Target, a DUF3791 domain-containing protein from the FCB group (possibly one domain of it): MLDFLLWNKIARIIAQLADTLHISTDRALQIFYDSDVCRMLHDKDLGLHLMSDTYIVNDLIAELRNKQ

Starting design, a 93-residue minibinder: SPPADPAERALFVRQLRSLARSPRGRRVLARIADGPGPGALRRAEDELVDVYVARARERGGSPRNSALMMRVLLRQPRFDLPEFLRTLREILA

The two are predicted to dock like this:
Amino acid sequence: MLDFLLWNKIARIIAQLADTLHISTDRALQIFYDSDVCRMLHDKDLGLHLMSDTYIVNDLIAELRNKQ
Amino acid sequence: SPPADPAERALFVRQLRSLARSPRGRRVLARIADGPGPGALRRAEDELVDVYVARARERGGSPRNSALMMRVLLRQPRFDLPEFLRTLREILA
């Protein structure tokens, strides 16, 4: 049940990332699954999964910007 | 690794059974089930996604969201390739 909600949330986050950065969903998938944000989102103790989709997308963009 | 949530597993199995109802879907699932190890699934992923999207379109679903849902499901940390292959073989039997 909880994992199903997380799966849907991740799909929405990847779609929003793609839209925000004007990149393909394939590229957004790669960025998400290579990120520390992805790892943290799957760690139940961190509570990141309770934050809004936009918050998490902004985290992803900030991480990407810092890794350049 | 911890077992998958039974409700989520049941939903996933229903999606695979739905795919197996079409001849194209059945062929893709068979290729994955008969292939050697994890490489077979990775090589077949694009076609699996295409079949899933085509099925979702028949039911009024969004192509982009359907594609992302399938790709995300295959990448989840609790994804268990041996269990997945066993499930495919049961469906195709």
């Amino acid at each position: 049940m909880l994992d199903f909600l997380l799966w849907n949330k991740i799909a929405r986050i990847i779609a929003q990332l793609a839209d925000t950065l004007h990149i393909s969903t394939d590229r957004a998938l790669q960025i998400f699954y290579d990120s520390d944000v992805c790892r943290m989102l799957h760690d139940k103790d961190l509570g990141l999964h309770l934050m809004s989709d936009t918050y998490i997308v902004n985290d992803l963009i900030a991480e990407l910007r810092n890794k350049q | 690794s911890p077992p998958a949530d039974p409700a989520e597993r049941a939903l996933f199995v229903r999606q695979l059974r739905s795919l197996a109802r079409s001849p194209r879907g059945r062929r893709v699932l068979a290729r994955i089930a008969d292939g050697p190890g994890p490489g077979a699934l990775r090589r077949a992923e694009d076609e699996l996604v295409d079949v899933y999207v085509a099925r979702a379109r028949e039911r009024g679903g969004s192509p982009r969201n359907s594609a992302l849902m399938m790709r995300v499901l295959l990448r989840q940390p609790r994804f268990d390739l041996p269990e997945f292959l066993r499930t495919l073989r049961e469906i195709l039997a």

The site comprised the target's N-terminal residues and a helical surface including W7, N8, I10, A11, I14, A15, L29 and Y33. In the starting design, binder helix 4 laid L68, M69, V72 and L73 against this largely hydrophobic surface, while its R64 formed a salt bridge with target D19. From binder helix 1, E8 and L11 touched target F4. All structures and binding effects described here were computed, not measured. Each candidate was made from, and compared with, the best design so far, called the working design.

Q76L replaced a binder loop glutamine that only grazed target W7, I10, Y33 and H42. Predicted affinity was higher, and the change was kept. L76 packed on target L2, and binder L11 and Q15 gained contact with target W7, although binder P77 left target H42. The added nonpolar packing probably outweighed the losses.

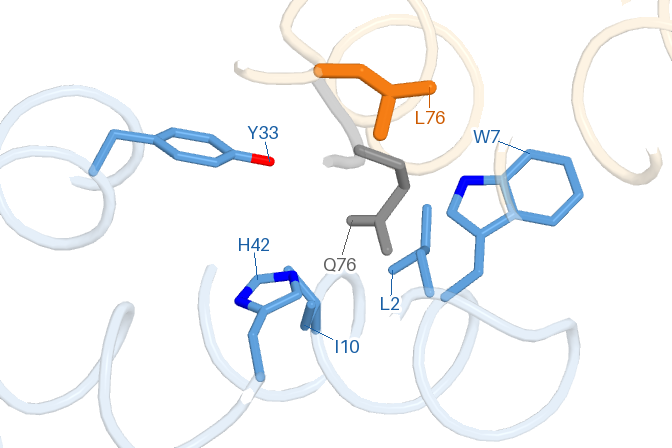
Q76L near target L2, W7, I10, Y33 and H42, with the old side chain gray, the new one orange and target residues blue. Only one of the repeated predictions is pictured each time, with dashes for its possible hydrogen bonds; the text goes by what most predictions agree on, which may be fewer bonds.

M69K altered a helix 4 methionine that packed on target W7 and N8 and had a backbone hydrogen bond to W7. Predicted binding was much stronger, and this candidate became the working design. K69 preserved those contacts and added a hydrogen bond to target N8. Lysine probably suited the spot because its aliphatic stem can lie against tryptophan while its amine reaches a polar partner.

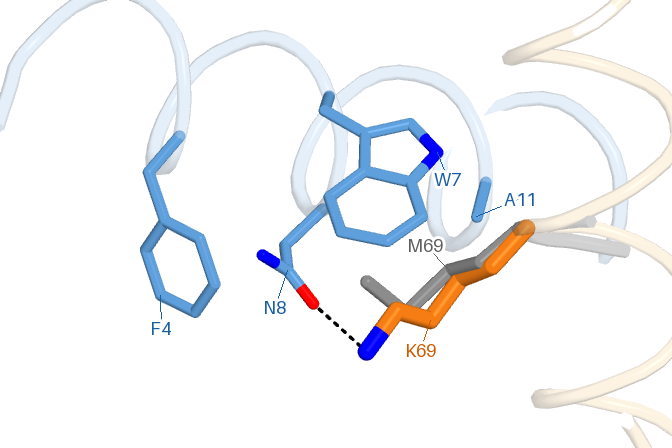
M69K with target F4, W7, N8 and A11.

E8K+R14L changed two helix 1 residues: E8 brushed target D3, and R14 had no lasting target contact. The pair came out far behind in the prediction and was dropped. Neither new side chain engaged the target steadily, so lysine found no salt bridge with D3. The contacts did not explain the loss, which could not be assigned to either change.

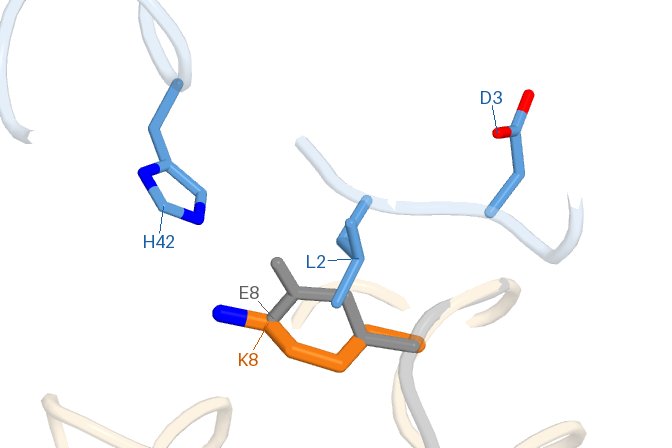
E8K with target L2, D3 and H42.

Q15W enlarged a helix 1 residue that rested on target W7. It was predicted to diminish binding greatly and was rejected. W15 still touched W7, but binder L11 and Y52 no longer did, and binder L68 lost target L29. The bulky ring may have displaced its neighbors, a cost that new packing of binder F12 on target M1 evidently did not repay.

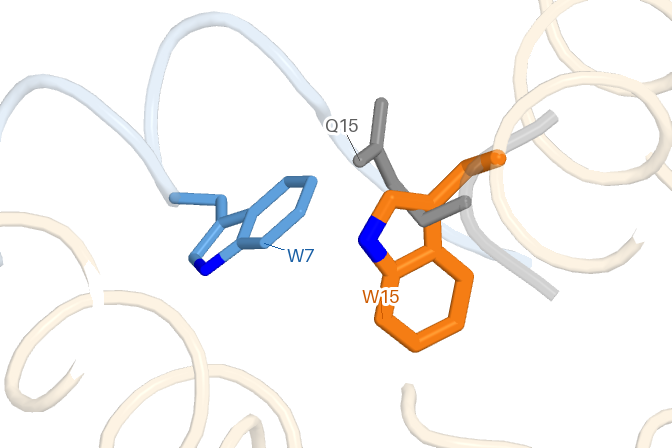
Q15W beside target W7, with the old binder superposed on the new pose.

A7E+L73R put charges in place of binder A7, which touched target D3, and binder L73, which packed on target W7. Predicted affinity was far lower, and the working design stood. No reliable binding arrangement emerged. Glutamate could have repelled D3, and arginine could have spoiled the hydrophobic cover of W7, but the two changes were not tested separately.

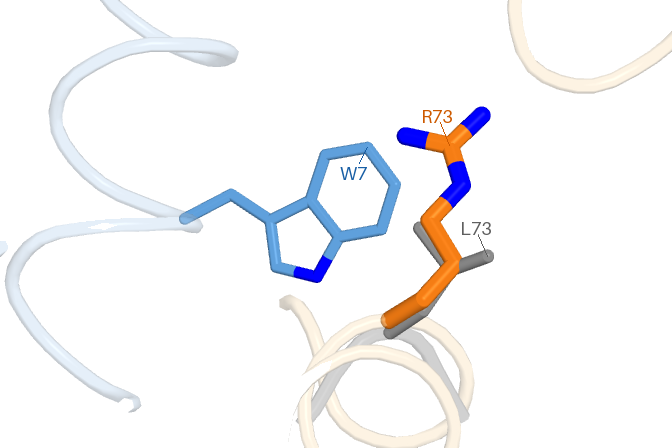
L73R beside target W7.

L11T substituted a small polar residue for the helix 1 leucine lying against target W7. This was predicted to destabilize the complex severely and was not retained. T11 hydrogen-bonded to the backbone of target L2 but no longer packed on W7. The new bond was apparently a poor exchange for leucine's nonpolar reach.

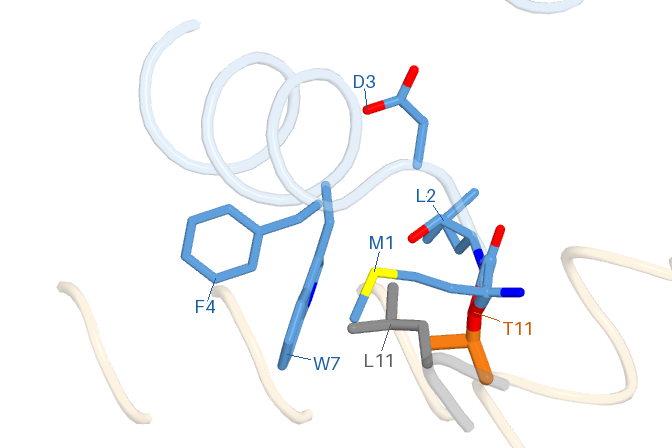
L11T with target M1, L2, D3, F4 and W7.

G35A+L76N changed two binder loop residues, neither of which held a steady target contact in the working design's model. The candidate came out ahead in the prediction, and both changes were carried forward. N76 packed on target L2, while A35 made no lasting contact. Asparagine may have fitted this edge of the site better, or alanine may have stiffened its loop; their contributions could not be separated.

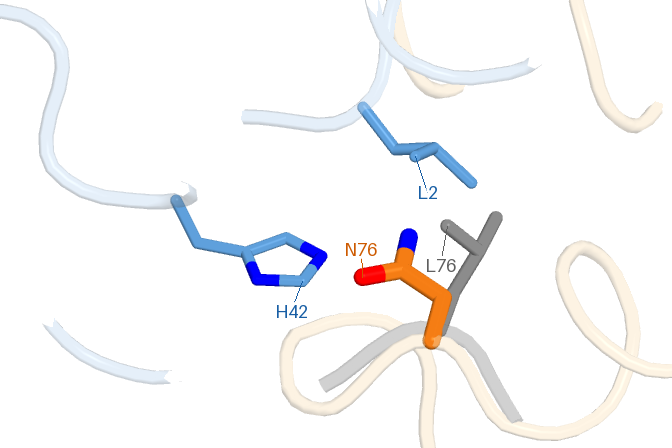
L76N with target L2 and H42.

K69W replaced the binder lysine that lay on target W7 and hydrogen-bonded to target N8. Predicted binding was much weaker, so lysine stayed. The complex could not be modelled with confidence. A large, rigid ring probably could not fit where the flexible chain had, nor reproduce its bond to N8.

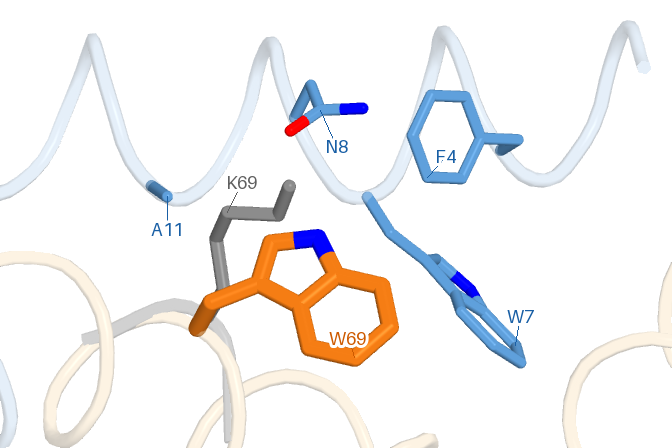
K69W with target F4, W7, N8 and A11.

R78S shortened a binder loop residue in marginal contact with target M1. Predicted affinity was essentially unchanged, and the change was not adopted. Serine likewise only skimmed M1, suggesting that this position contributed little.

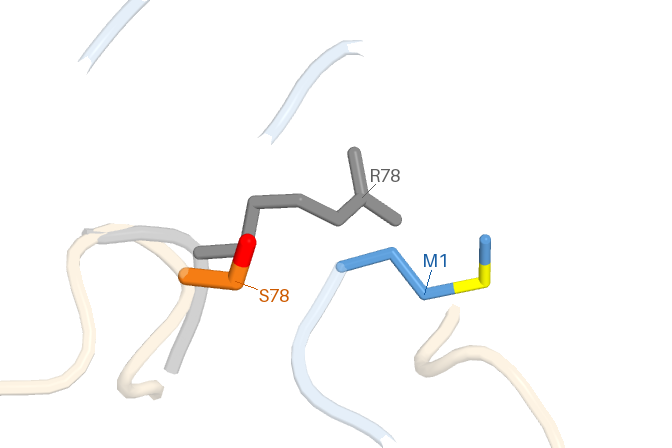
R78S beside target M1.

K69M restored the starting methionine in place of the lysine that contacted target W7 and N8. The reversion was predicted to diminish binding sharply and was discarded. M69 packed on target W7, N8 and A11 but lacked the hydrogen bond to N8, and binder N76 lost target L2. Together with the earlier gain from lysine, this suggested that the polar bond mattered more than extra hydrophobic contact.

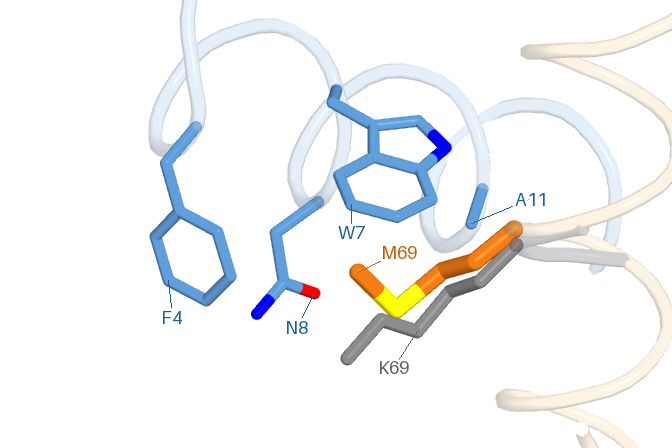
K69M with target F4, W7, N8 and A11.

E8L+K69Y altered binder E8, which by then packed on target M1 and L2 and hydrogen-bonded to the L2 backbone, along with K69, the partner of target W7 and N8. The pair fell far behind in the prediction and was set aside. No trustworthy pose was obtained. An aromatic residue at 69 may again have fitted badly, but the loss of glutamate could also have contributed.

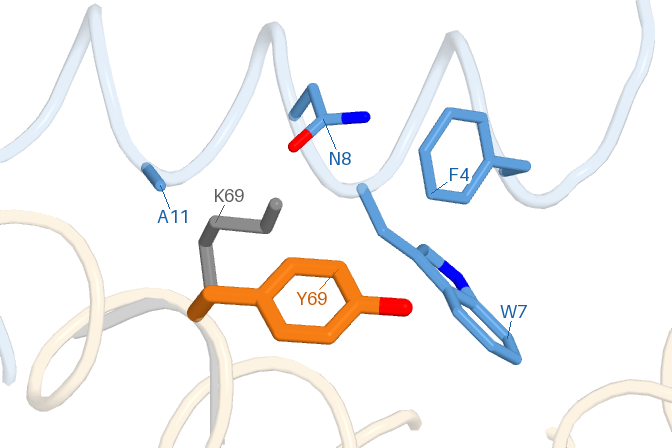
K69Y with target F4, W7, N8 and A11.

L11A truncated the binder leucine that now spanned target L2, D3, F4 and W7. Predicted affinity was much lower, and leucine was retained. Alanine scarcely reached target F4, binder D5 and E8 lost target M1, and the bond from E8 to the target L2 backbone disappeared. As with threonine, a shorter side chain seemed unable to fill the space between helix 1 and the target.

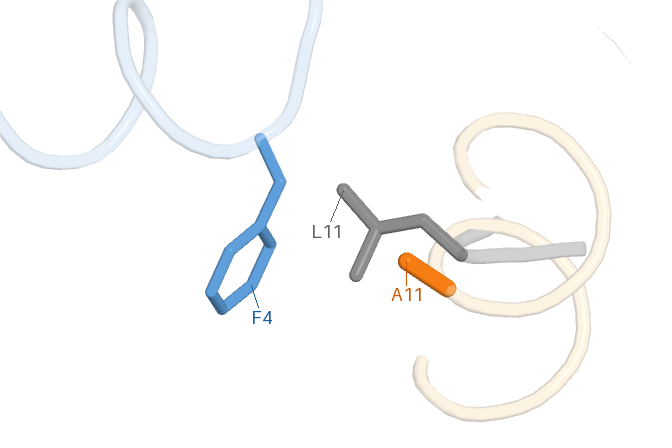
L11A beside target F4, with the old binder superposed on the new pose.

R71P placed proline in helix 4, where arginine had packed on target L29. It was predicted to destabilize the complex markedly and was rejected. P71 hardly touched L29, and binder E8 lost its hold on target M1 and the L2 backbone, although binder R75 gained a salt bridge with target D26. Proline lacks both a long stem and a backbone NH, so it probably removed packing and distorted the helix.

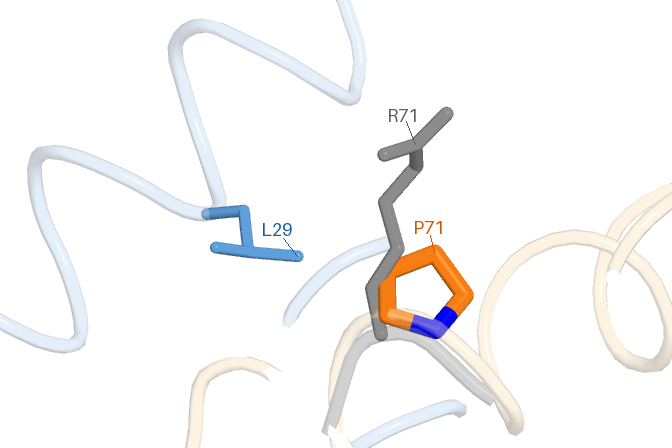
R71P beside target L29.

E8F+N76A replaced two binder residues that packed on target L2; E8 also touched target M1 and hydrogen-bonded to the L2 backbone. Predicted binding was weaker, and neither change was kept. F8 packed on L2 and made a backbone-to-backbone hydrogen bond with it, but A76 only grazed L2 and binder L11 lost it. Thinner packing around L2 was a plausible cause, though neither change could be blamed alone.

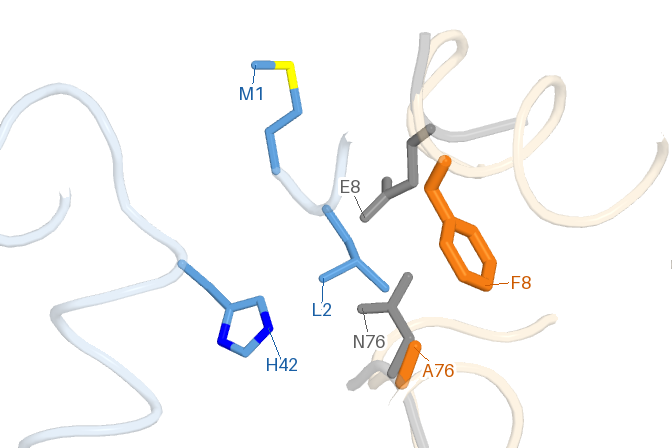
E8F+N76A with target M1, L2 and H42.

R75E reversed the charge of a helix 4 residue that lay on target Y33. The candidate came out far behind in the prediction and was dropped. E75 made only glancing contact with target L29 and Y33, and binder E8 and R64 lost their hydrogen bonds to the target backbone. Arginine's long stem and flat cationic group probably suited the tyrosine ring better than a shorter, acidic side chain did.

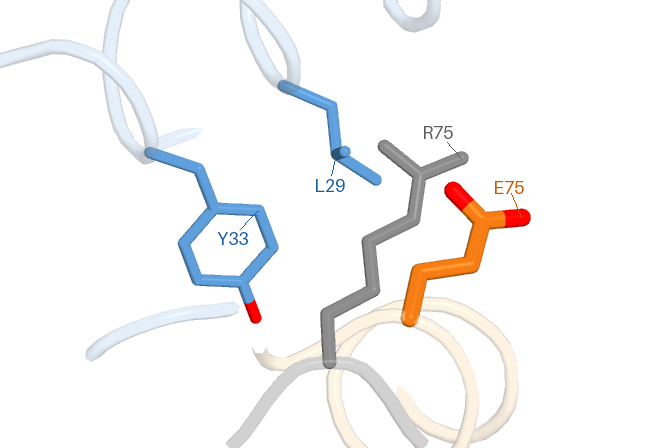
R75E with target L29 and Y33.

Q15F put a phenyl ring in place of the binder glutamine against target W7. This was predicted to diminish binding greatly, and the working design was left as it was. F15 packed on target F4 and W7, but binder E8 shifted from the target L2 backbone to that of F4, D5 lost target M1, and L11 lost target L2. Like tryptophan, phenylalanine seemed to gain its place by unsettling neighboring contacts.

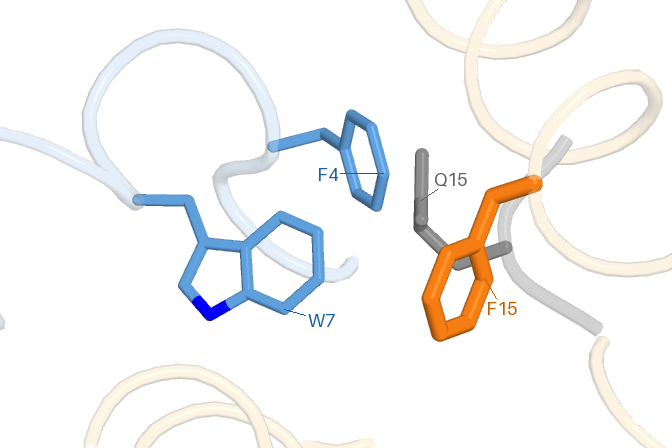
Q15F with target F4 and W7.

The best design overall carried G35A+M69K+Q76N. Its interface was modelled with confidence, and its predicted binding was much stronger than that of the starting design.

Final sequence: SPPADPAERALFVRQLRSLARSPRGRRVLARIADAPGPGALRRAEDELVDVYVARARERGGSPRNSALKMRVLLRNPRFDLPEFLRTLREILA

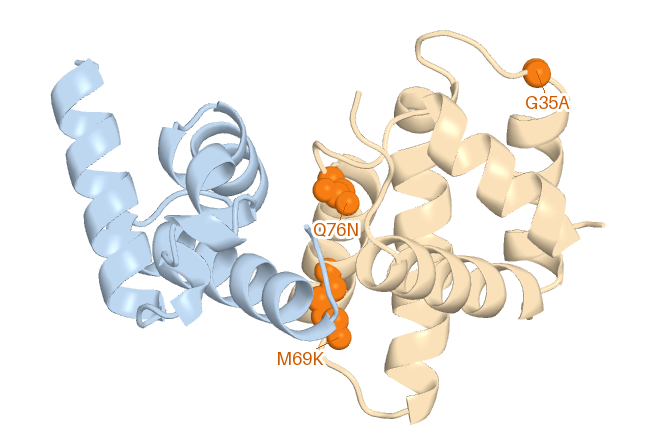
The final complex, with the target pale blue, the binder pale orange and side chains that differ from the start as orange spheres.

For this target, the predictions favored surrounding W7 with nonaromatic side chains from binder positions 11, 15, 69 and 72, with Y52 alongside. The clearest preference was for lysine at binder 69, able both to pack on target W7 and to hydrogen-bond to N8. Also favored were leucine at 11 to fill the space by the target's N-terminus, glutamine at 15, and arginines at 71 and 75 to cover target L29 and Y33. Binder E8 and N76 held target L2, though the evidence for these residues came from paired changes. Binder L68 and V72 on the hydrophobic surface, and R64 at target D19, belonged to the interface but were never varied. The predictions disfavored aromatic rings at binder 15 or 69, methionine at 69, shorter side chains at 11, proline at 71 and glutamate at 75.